# Side-chain preferences of a minibinder against a Paracoccus ribbon-helix-helix protein

The target is a ribbon-helix-helix domain-containing protein from Paracoccus, possibly represented here by a single domain. Its site comprises two helices, the loop joining them and a neighbouring strand and turn. The binder is an 83-residue, three-helix miniprotein. All structures and binding effects described here come from prediction, not measurement.

Target sequence: MTAPLKRSVAIEGHRTSVSLEDAFWRGLGAVAAAQGTTRAGLIALIDAGRPPEVGLATAIRLFVLDAAQRG

Starting binder: NMITEESIQFDMAENRETLAPLSLDEQIERARAYKRRHQDIVARLEGTPPEAGSARYHRRLYQMSLLMVIVYDRLERELEALQ

A model of the two together, with the target as the first chain:
């Protein structure tokens, strides 16, 4: 597990950034590829669906962990 | 919410990278299948108005799926040109 790095994506025409460890960034990419979408697309959906008390990076990590446990 | 050429090319690049290890025939099959998947999502969402509690998610899924139809249509055409 490496240190988190700042990742920049475009969501709804504006850029956002999230700090993610390489393993989570790669895991997000694998899920995106399997679903025929992109990391930017998945992050937009995760952001739209997350509870307001859960930060975006945390929501992404939970999403990737959940996907890995199912598969 | 705005589909731009920059966003199309950004997403095409990610998909070219993930598809690259597959054979040309497999890449074409995947692009066609993913295009159809997103076309179906678009059709479903156009037939179902968003509920108040899910309007943001519905809008983002719709916008993403419209973009993905364009992306996979272009990828399919590029890949078919290599046959």
């Amino acid at each position: 597990m490496t240190a988190p790095l700042k990742r920049s994506v475009a969501i709804e025409g504006h850029r956002t950034s999230v700090s993610l460890e390489d393993a989570f960034w790669r895991g997000l990419g694998a899920v995106a590829a399997a679903q025929g979408t992109t990391r930017a697309g998945l992050i937009a959906l995760i952001d739209a669906g997350r509870p307001p008390e859960v930060g975006l990076a945390t929501a992404i990590r939970l999403f990737v962990l959940d996907a890995a446990q199912r598969g | 919410n705005m589909i731009t050429e920059e966003s199309i090319q950004f997403d095409m690049a990610e998909n070219r990278e993930t598809l690259a290890p597959l054979s040309l025939d497999e890449q074409i099959e995947r692009a066609r299948a993913y295009k159809r998947r997103h076309q179906d999502i678009v059709a479903r969402l156009e037939g179902t108005p968003p509920e108040a509690g899910s309007a943001r998610y519905h809008r983002r899924l719709y916008q993403m799926s419209l973009l993905m139809v364009i992306v996979y249509d272009r990828l399919e055409r590029e890949l078919e040109a290599l046959q």

Each variant is compared with the baseline, the best design up to that point. Substituted residues always belong to the binder.

## Around the target's Gly36 and Thr38

Introducing proline in place of Ile3 and phenylalanine in place of Tyr34 is predicted to lower binding sharply. Ile3 has no steady contact, while Tyr34 rests on target Gly36 and hydrogen-bonds to the backbone of target Ala33. Phenylalanine lacks the hydroxyl, but the variant cannot be placed reliably and the cause stays open.

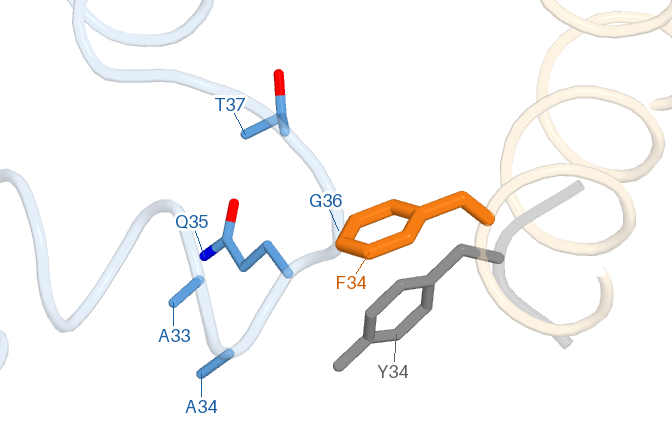
Phenylalanine in place of Tyr34, overlaid on the baseline pose near target Ala33 and Gly36, with the old side chain gray, the new one orange and target residues blue. Only one of the repeated predictions is pictured each time, with dashes for its possible hydrogen bonds; the discussion ignores those that don't recur across predictions.

The binder is altered by histidine in place of Asn1, glutamate in place of Asp11 and leucine in place of Thr18. Its modelled grip loosens, and its pose becomes uncertain. Asn1 only grazes the target, and Thr18 meets target Ala33. Asp11 hydrogen-bonds to target Thr38, a pairing that the longer glutamate might strain.

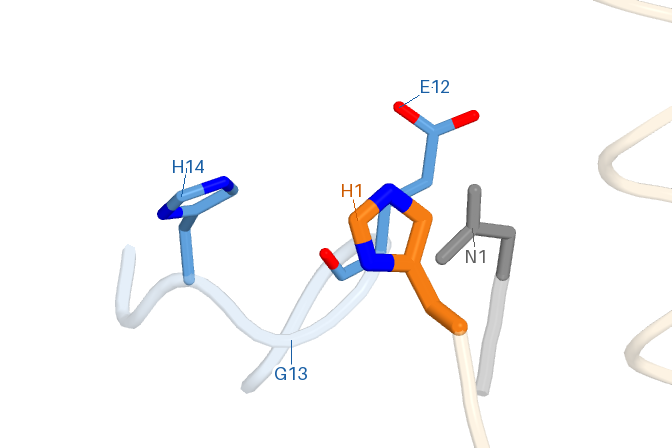
Histidine in place of Asn1, beside target Glu12, Gly13 and His14.

## The target's Arg39 and the Leu45 patch

Here threonine in place of both Glu14 and His38, with isoleucine in place of Tyr57, greatly lowers predicted binding. No dependable pose emerges. In the baseline, Glu14 forms a salt bridge with target Arg39, His38 bonds to the backbone of target Gly36, and Tyr57 covers target Leu45 and Ala48. The shorter replacements may fall short of these partners.

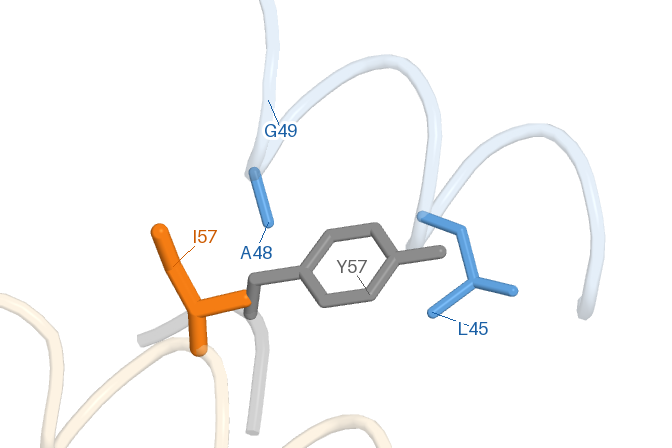
Isoleucine in place of Tyr57, overlaid on the baseline pose near target Leu45 and Ala48.

Introducing aspartate in place of Glu14, serine in place of Asn15 and isoleucine in place of Tyr57 is expected to weaken binding severely. The pose is again unresolved, and Asn15 has little contact to lose. Aspartate keeps the charge, so either reach toward target Arg39 matters or the accompanying substitutions are responsible.

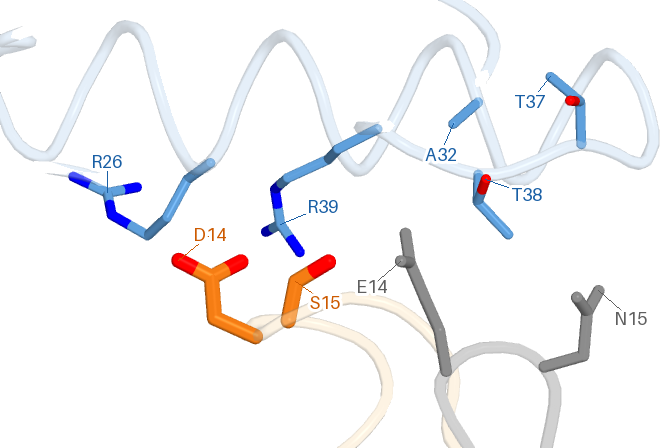
Aspartate in place of Glu14 and serine in place of Asn15, overlaid on the baseline pose near target Thr37, Thr38 and Arg39.

With valine in place of Glu14, histidine in place of Arg56 and glutamine in place of Arg60, the computed grip is much looser. Both arginines pair with target Asp47, and Arg60 also pairs with target Glu12. Losing these charges along with that of Glu14 plausibly explains why no clear pose remains.

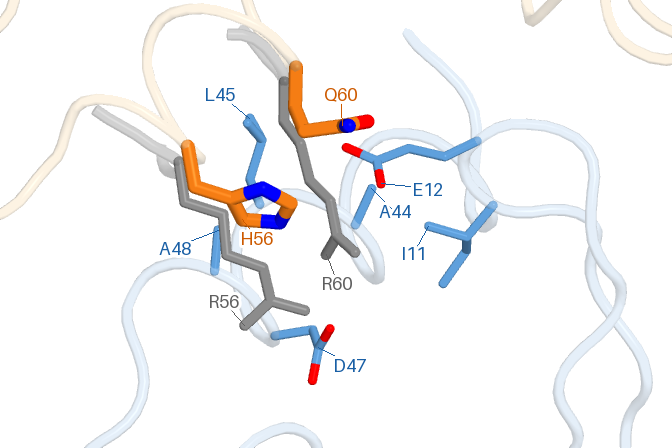
Glutamine in place of Arg60 and histidine in place of Arg56, overlaid on the baseline pose near target Glu12 and Asp47.

Here leucine in place of both Phe10 and Glu14 lowers predicted binding steeply, leaving the pose in doubt. Phe10 merely brushes target Ala40, so Glu14 is the likelier loss. Leucine can neither pair with target Arg39 nor accept a hydrogen bond from its backbone.

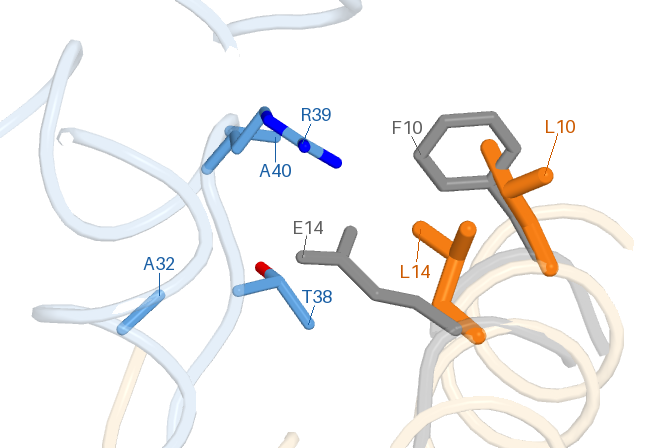
Leucine in place of Glu14 and Phe10, overlaid on the baseline pose near target Arg39 and Ala40.

## The loop between the target's helices

Introducing valine in place of Thr18, Ala31 and Met68 is predicted to reduce binding greatly, with no reliable pose. Ala31 has no steady contact, Thr18 touches target Ala33, and Met68 lies across target Thr37 and Thr38. Valine lacks methionine's reach, and three β-branched residues may also suit the helices poorly.

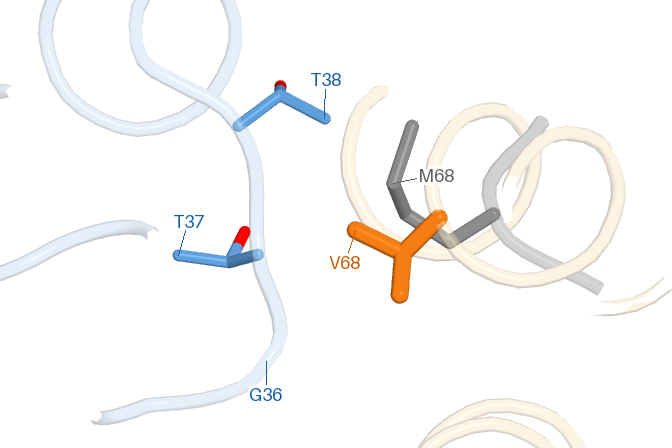
Valine in place of Met68, beside target Gly36, Thr37 and Thr38.

The binder receives phenylalanine in place of Tyr34 and leucine in place of both Arg37 and Tyr57. Its modelled grip loosens drastically, and its placement is unclear. Leucine cannot reproduce the hydrogen bond from Arg37 to the backbone of target Gln35, and may cover target Leu45 less well than tyrosine.

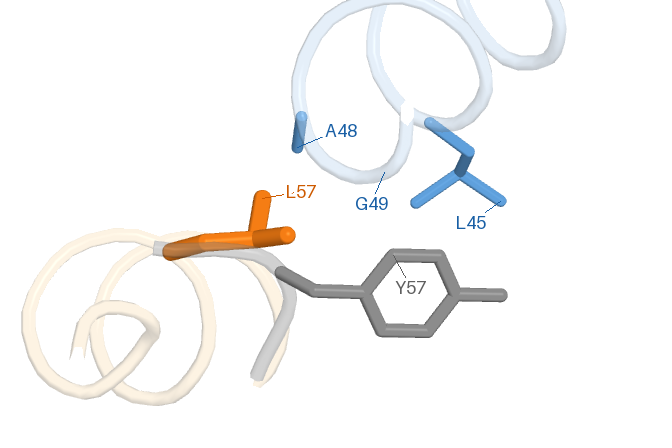
Leucine in place of Tyr57, overlaid on the baseline pose near target Leu45 and Ala48.

Here methionine in place of Tyr57, phenylalanine in place of Arg60 and histidine in place of Gln63 strongly lower computed binding. No trustworthy pose results. Gln63 has no steady partner, but Arg60 has salt bridges and a bond to the backbone of target Ala44, which a nonpolar ring cannot supply.

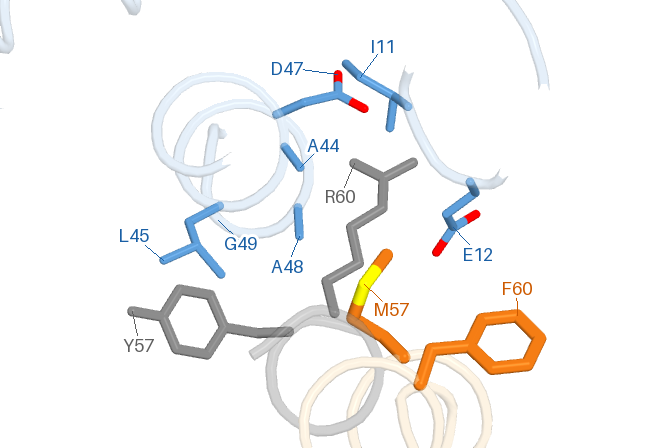
Phenylalanine in place of Arg60 and methionine in place of Tyr57, overlaid on the baseline pose near target Glu12, Leu45 and Asp47.

Introducing alanine in place of Arg36, glutamate in place of Arg44 and lysine in place of Arg77 is predicted to raise binding greatly. None of these positions holds a steady contact before or after, although binder Tyr34 gains contacts with target Ala34 and Gln35. The benefit is presumably indirect, perhaps through reduced positive charge or better-seated helices. This variant becomes the baseline.

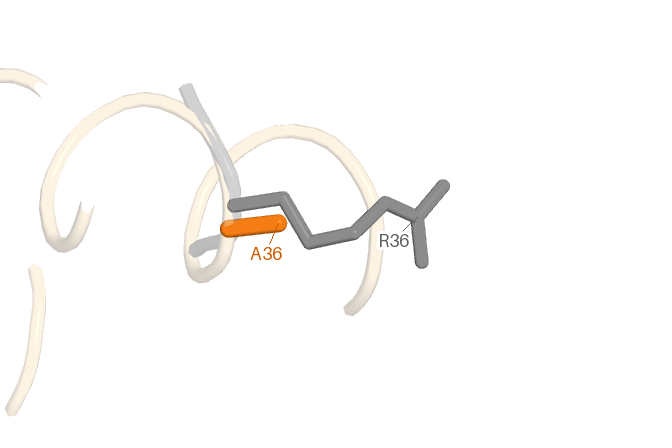
Alanine in place of Arg36, with no target residue near enough to draw.

With asparagine in place of Tyr34, isoleucine in place of Val69 and phenylalanine in place of Tyr72, the predicted grip is far looser and the pose indeterminate. Val69 has no steady contact, whereas both tyrosines hydrogen-bond to the target backbone around Gly36. Altering them together may leave this stretch poorly held, though the contacts cannot settle the cause.

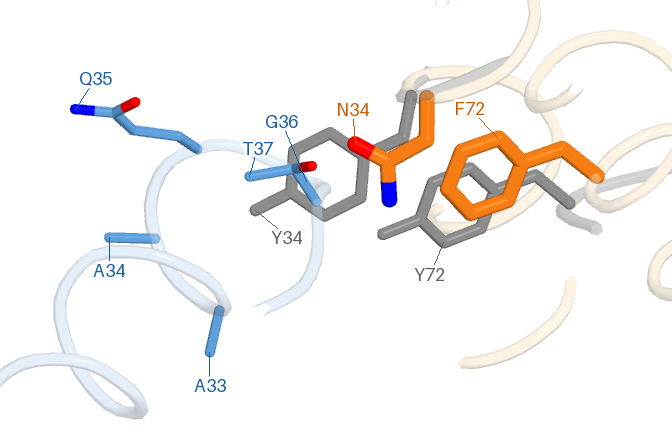
Asparagine in place of Tyr34 and phenylalanine in place of Tyr72, overlaid on the baseline pose near target Ala33 to Thr37.

Here glutamine in place of Glu14, leucine in place of Arg60 and tyrosine in place of Met68 markedly lower modelled binding. The variant finds no convincing pose. Neutral residues forfeit the salt bridges at positions 14 and 60, and a rigid ring may fit target Thr37 and Thr38 less readily than methionine.

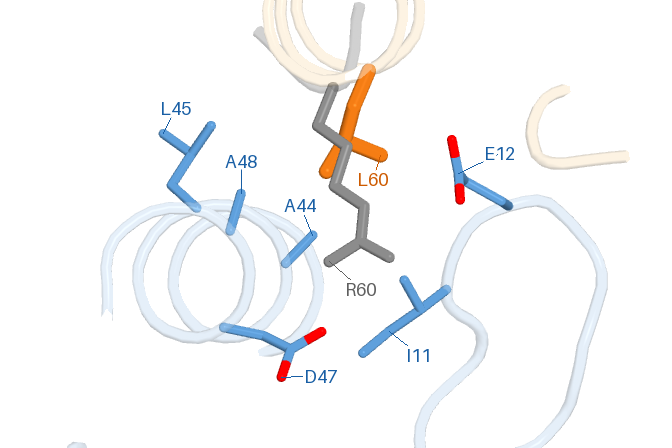
Leucine in place of Arg60, overlaid on the baseline pose near target Glu12, Ala44 and Asp47.

Introducing methionine in place of Asn15 and asparagine in place of Asp40 is expected to raise binding. Methionine settles against target Thr37 and Thr38, which Asn15 only skims, while position 40 stays out of contact. The added nonpolar packing probably outweighs a lost hydrogen bond from binder Tyr72 to target Thr37. Both substitutions are carried forward.

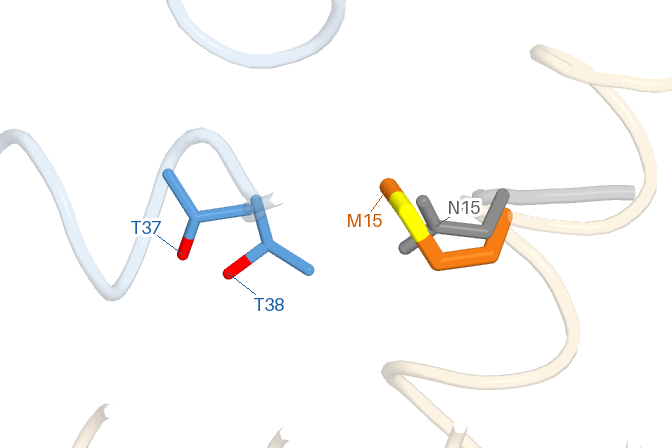
Methionine in place of Asn15, beside target Thr37 and Thr38.

## The rim of the site and its charged pairs

The binder is altered by serine in place of Met2, asparagine in place of Arg37 and isoleucine in place of Leu61. Its computed grip loosens greatly. Serine moves closer to target Glu12 and isoleucine still meets target Leu45, but Asn37 loses target Gln35 and binder Met15 leaves target Thr37. These losses apparently outweigh new polar contacts with target Arg15 and Thr38.

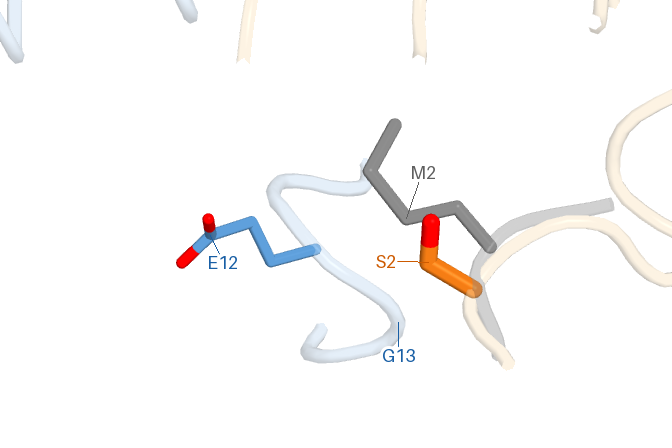
Serine in place of Met2, beside target Glu12 and Gly13.

Here phenylalanine in place of Thr18, tyrosine in place of Arg56 and leucine in place of Tyr72 keep predicted binding about steady. Phe18 extends from target Ala33 onto Gly29 and Ala32, and Tyr56 retains the contact with target Ala48. Leu72 gives up the hydrogen bond to target Gly36. Gains and losses seem to cancel, and the baseline stands.

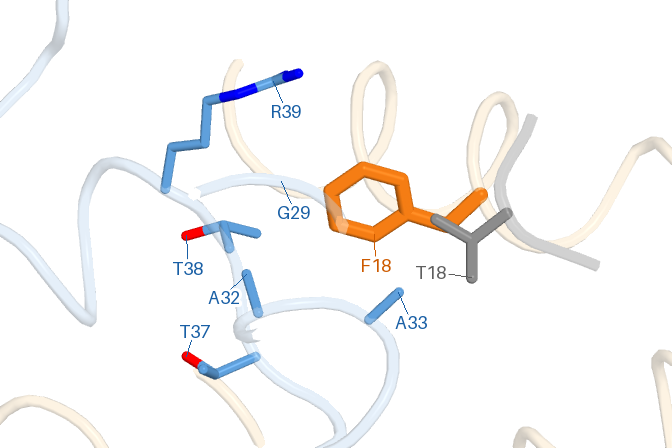
Phenylalanine in place of Thr18, beside target Gly29, Ala32 and Ala33.

Introducing threonine in place of Asn1, glutamine in place of His38 and lysine in place of Leu61 is predicted to lower binding substantially. Position 1 loses only a faint contact, but Gln38 fails to keep the bond to target Gly36. Lys61 still touches target Leu45, bringing a charge to a nonpolar patch. New peripheral contacts appear insufficient to compensate.

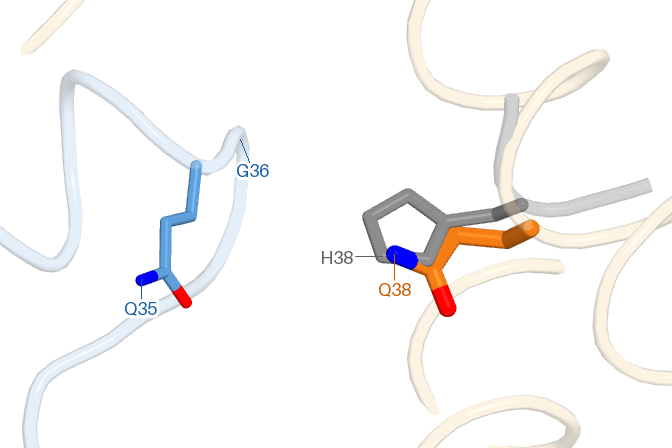
Glutamine in place of His38, beside target Gln35 and Gly36.

With aspartate in place of Phe10, threonine in place of Arg30 and asparagine in place of Tyr34, the modelled grip tightens. Asp10 lightly touches target Arg15, Thr30 stays out of contact, and Asn34 surrenders the tyrosine's hydrogen bonds, only grazing target Gly36. The contacts do not explain the gain, although charge complementarity may help. This variant becomes the baseline, showing that Tyr34 is dispensable in this setting.

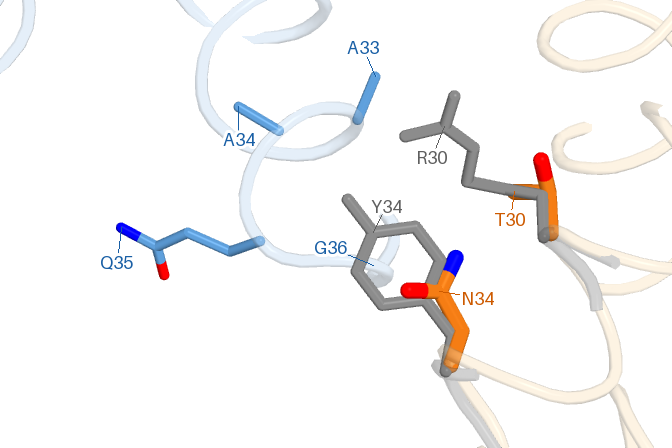
Asparagine in place of Tyr34 and threonine in place of Arg30, with target Ala33 to Gly36.

Here asparagine in place of Asp11, lysine in place of Glu14 and glycine in place of Arg60 sharply lower expected binding. Asn11 hydrogen-bonds to target Thr38, but Lys14 loses its link to the like-charged target Arg39. Glycine abandons the salt bridges to target Glu12 and Asp47. Packing thins elsewhere too, suggesting that these charged pairs help seat the binder.

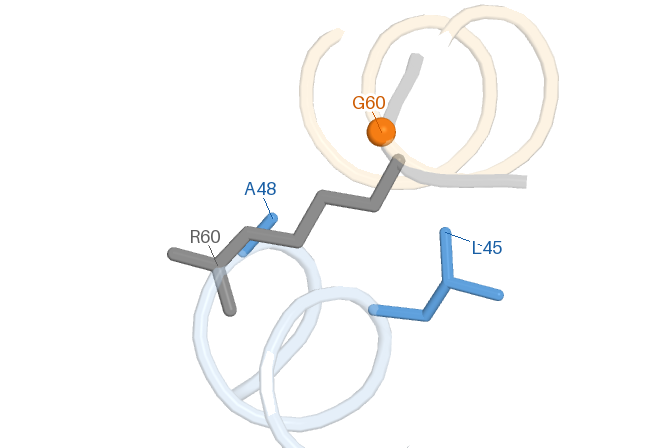
Glycine in place of Arg60 near target Leu45 and Ala48, with the baseline binder overlaid on the new pose.

Introducing arginine in place of both Asp11 and Glu14, with tyrosine in place of Arg59, is predicted to weaken binding severely. No reliable pose is found. The new arginines would probably repel target Arg39, and tyrosine cannot keep the salt bridge that Arg59 makes with target Glu12 in this baseline.

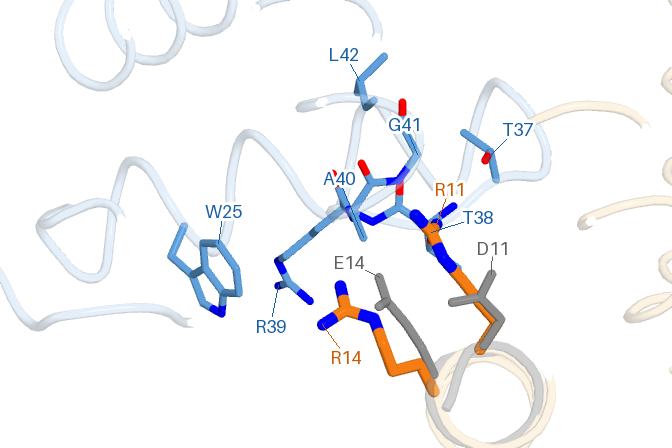
Arginine in place of Glu14 and Asp11, overlaid on the baseline pose near target Thr38 and Arg39.

## The interface as a whole

The best design carries Asp10, Met15, Thr30, Asn34, Ala36, Asn40, Glu44 and Lys77. Its interface is modelled with confidence, and its predicted binding far exceeds that of the starting binder.

Final binder: NMITEESIQDDMAEMRETLAPLSLDEQIETARANKARHQNIVAELEGTPPEAGSARYHRRLYQMSLLMVIVYDRLEKELEALQ

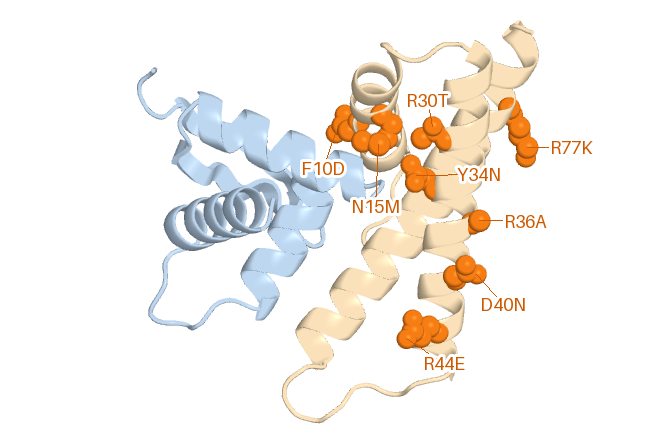
The final complex, with the target pale blue, the binder pale orange and side chains that differ from the start as orange spheres.

Because no substitution is tested alone, each preference is an inference. The predictions favor glutamate at binder position 14, facing target Arg39, and arginine at 60, bridging target Glu12 and Asp47. Between these charges they favor nonpolar packing: Tyr57, Leu61 and Met64 over target Leu45, and flexible methionines at 15 and 68 over target Thr37 and Thr38. Binder Arg37 and His38 supply hydrogen bonds to the target backbone at Gln35 and Gly36.

Binder positions 18, 34, 56 and 72 tolerate change in some combinations, and shedding positive charge away from the interface accompanies predicted gains. The changes to avoid are neutralizing or reversing the charges at 14 and 60, replacing the ring at 57 with an aliphatic side chain, shortening the side chains at 37, 38 or 68, and placing a charge against target Leu45.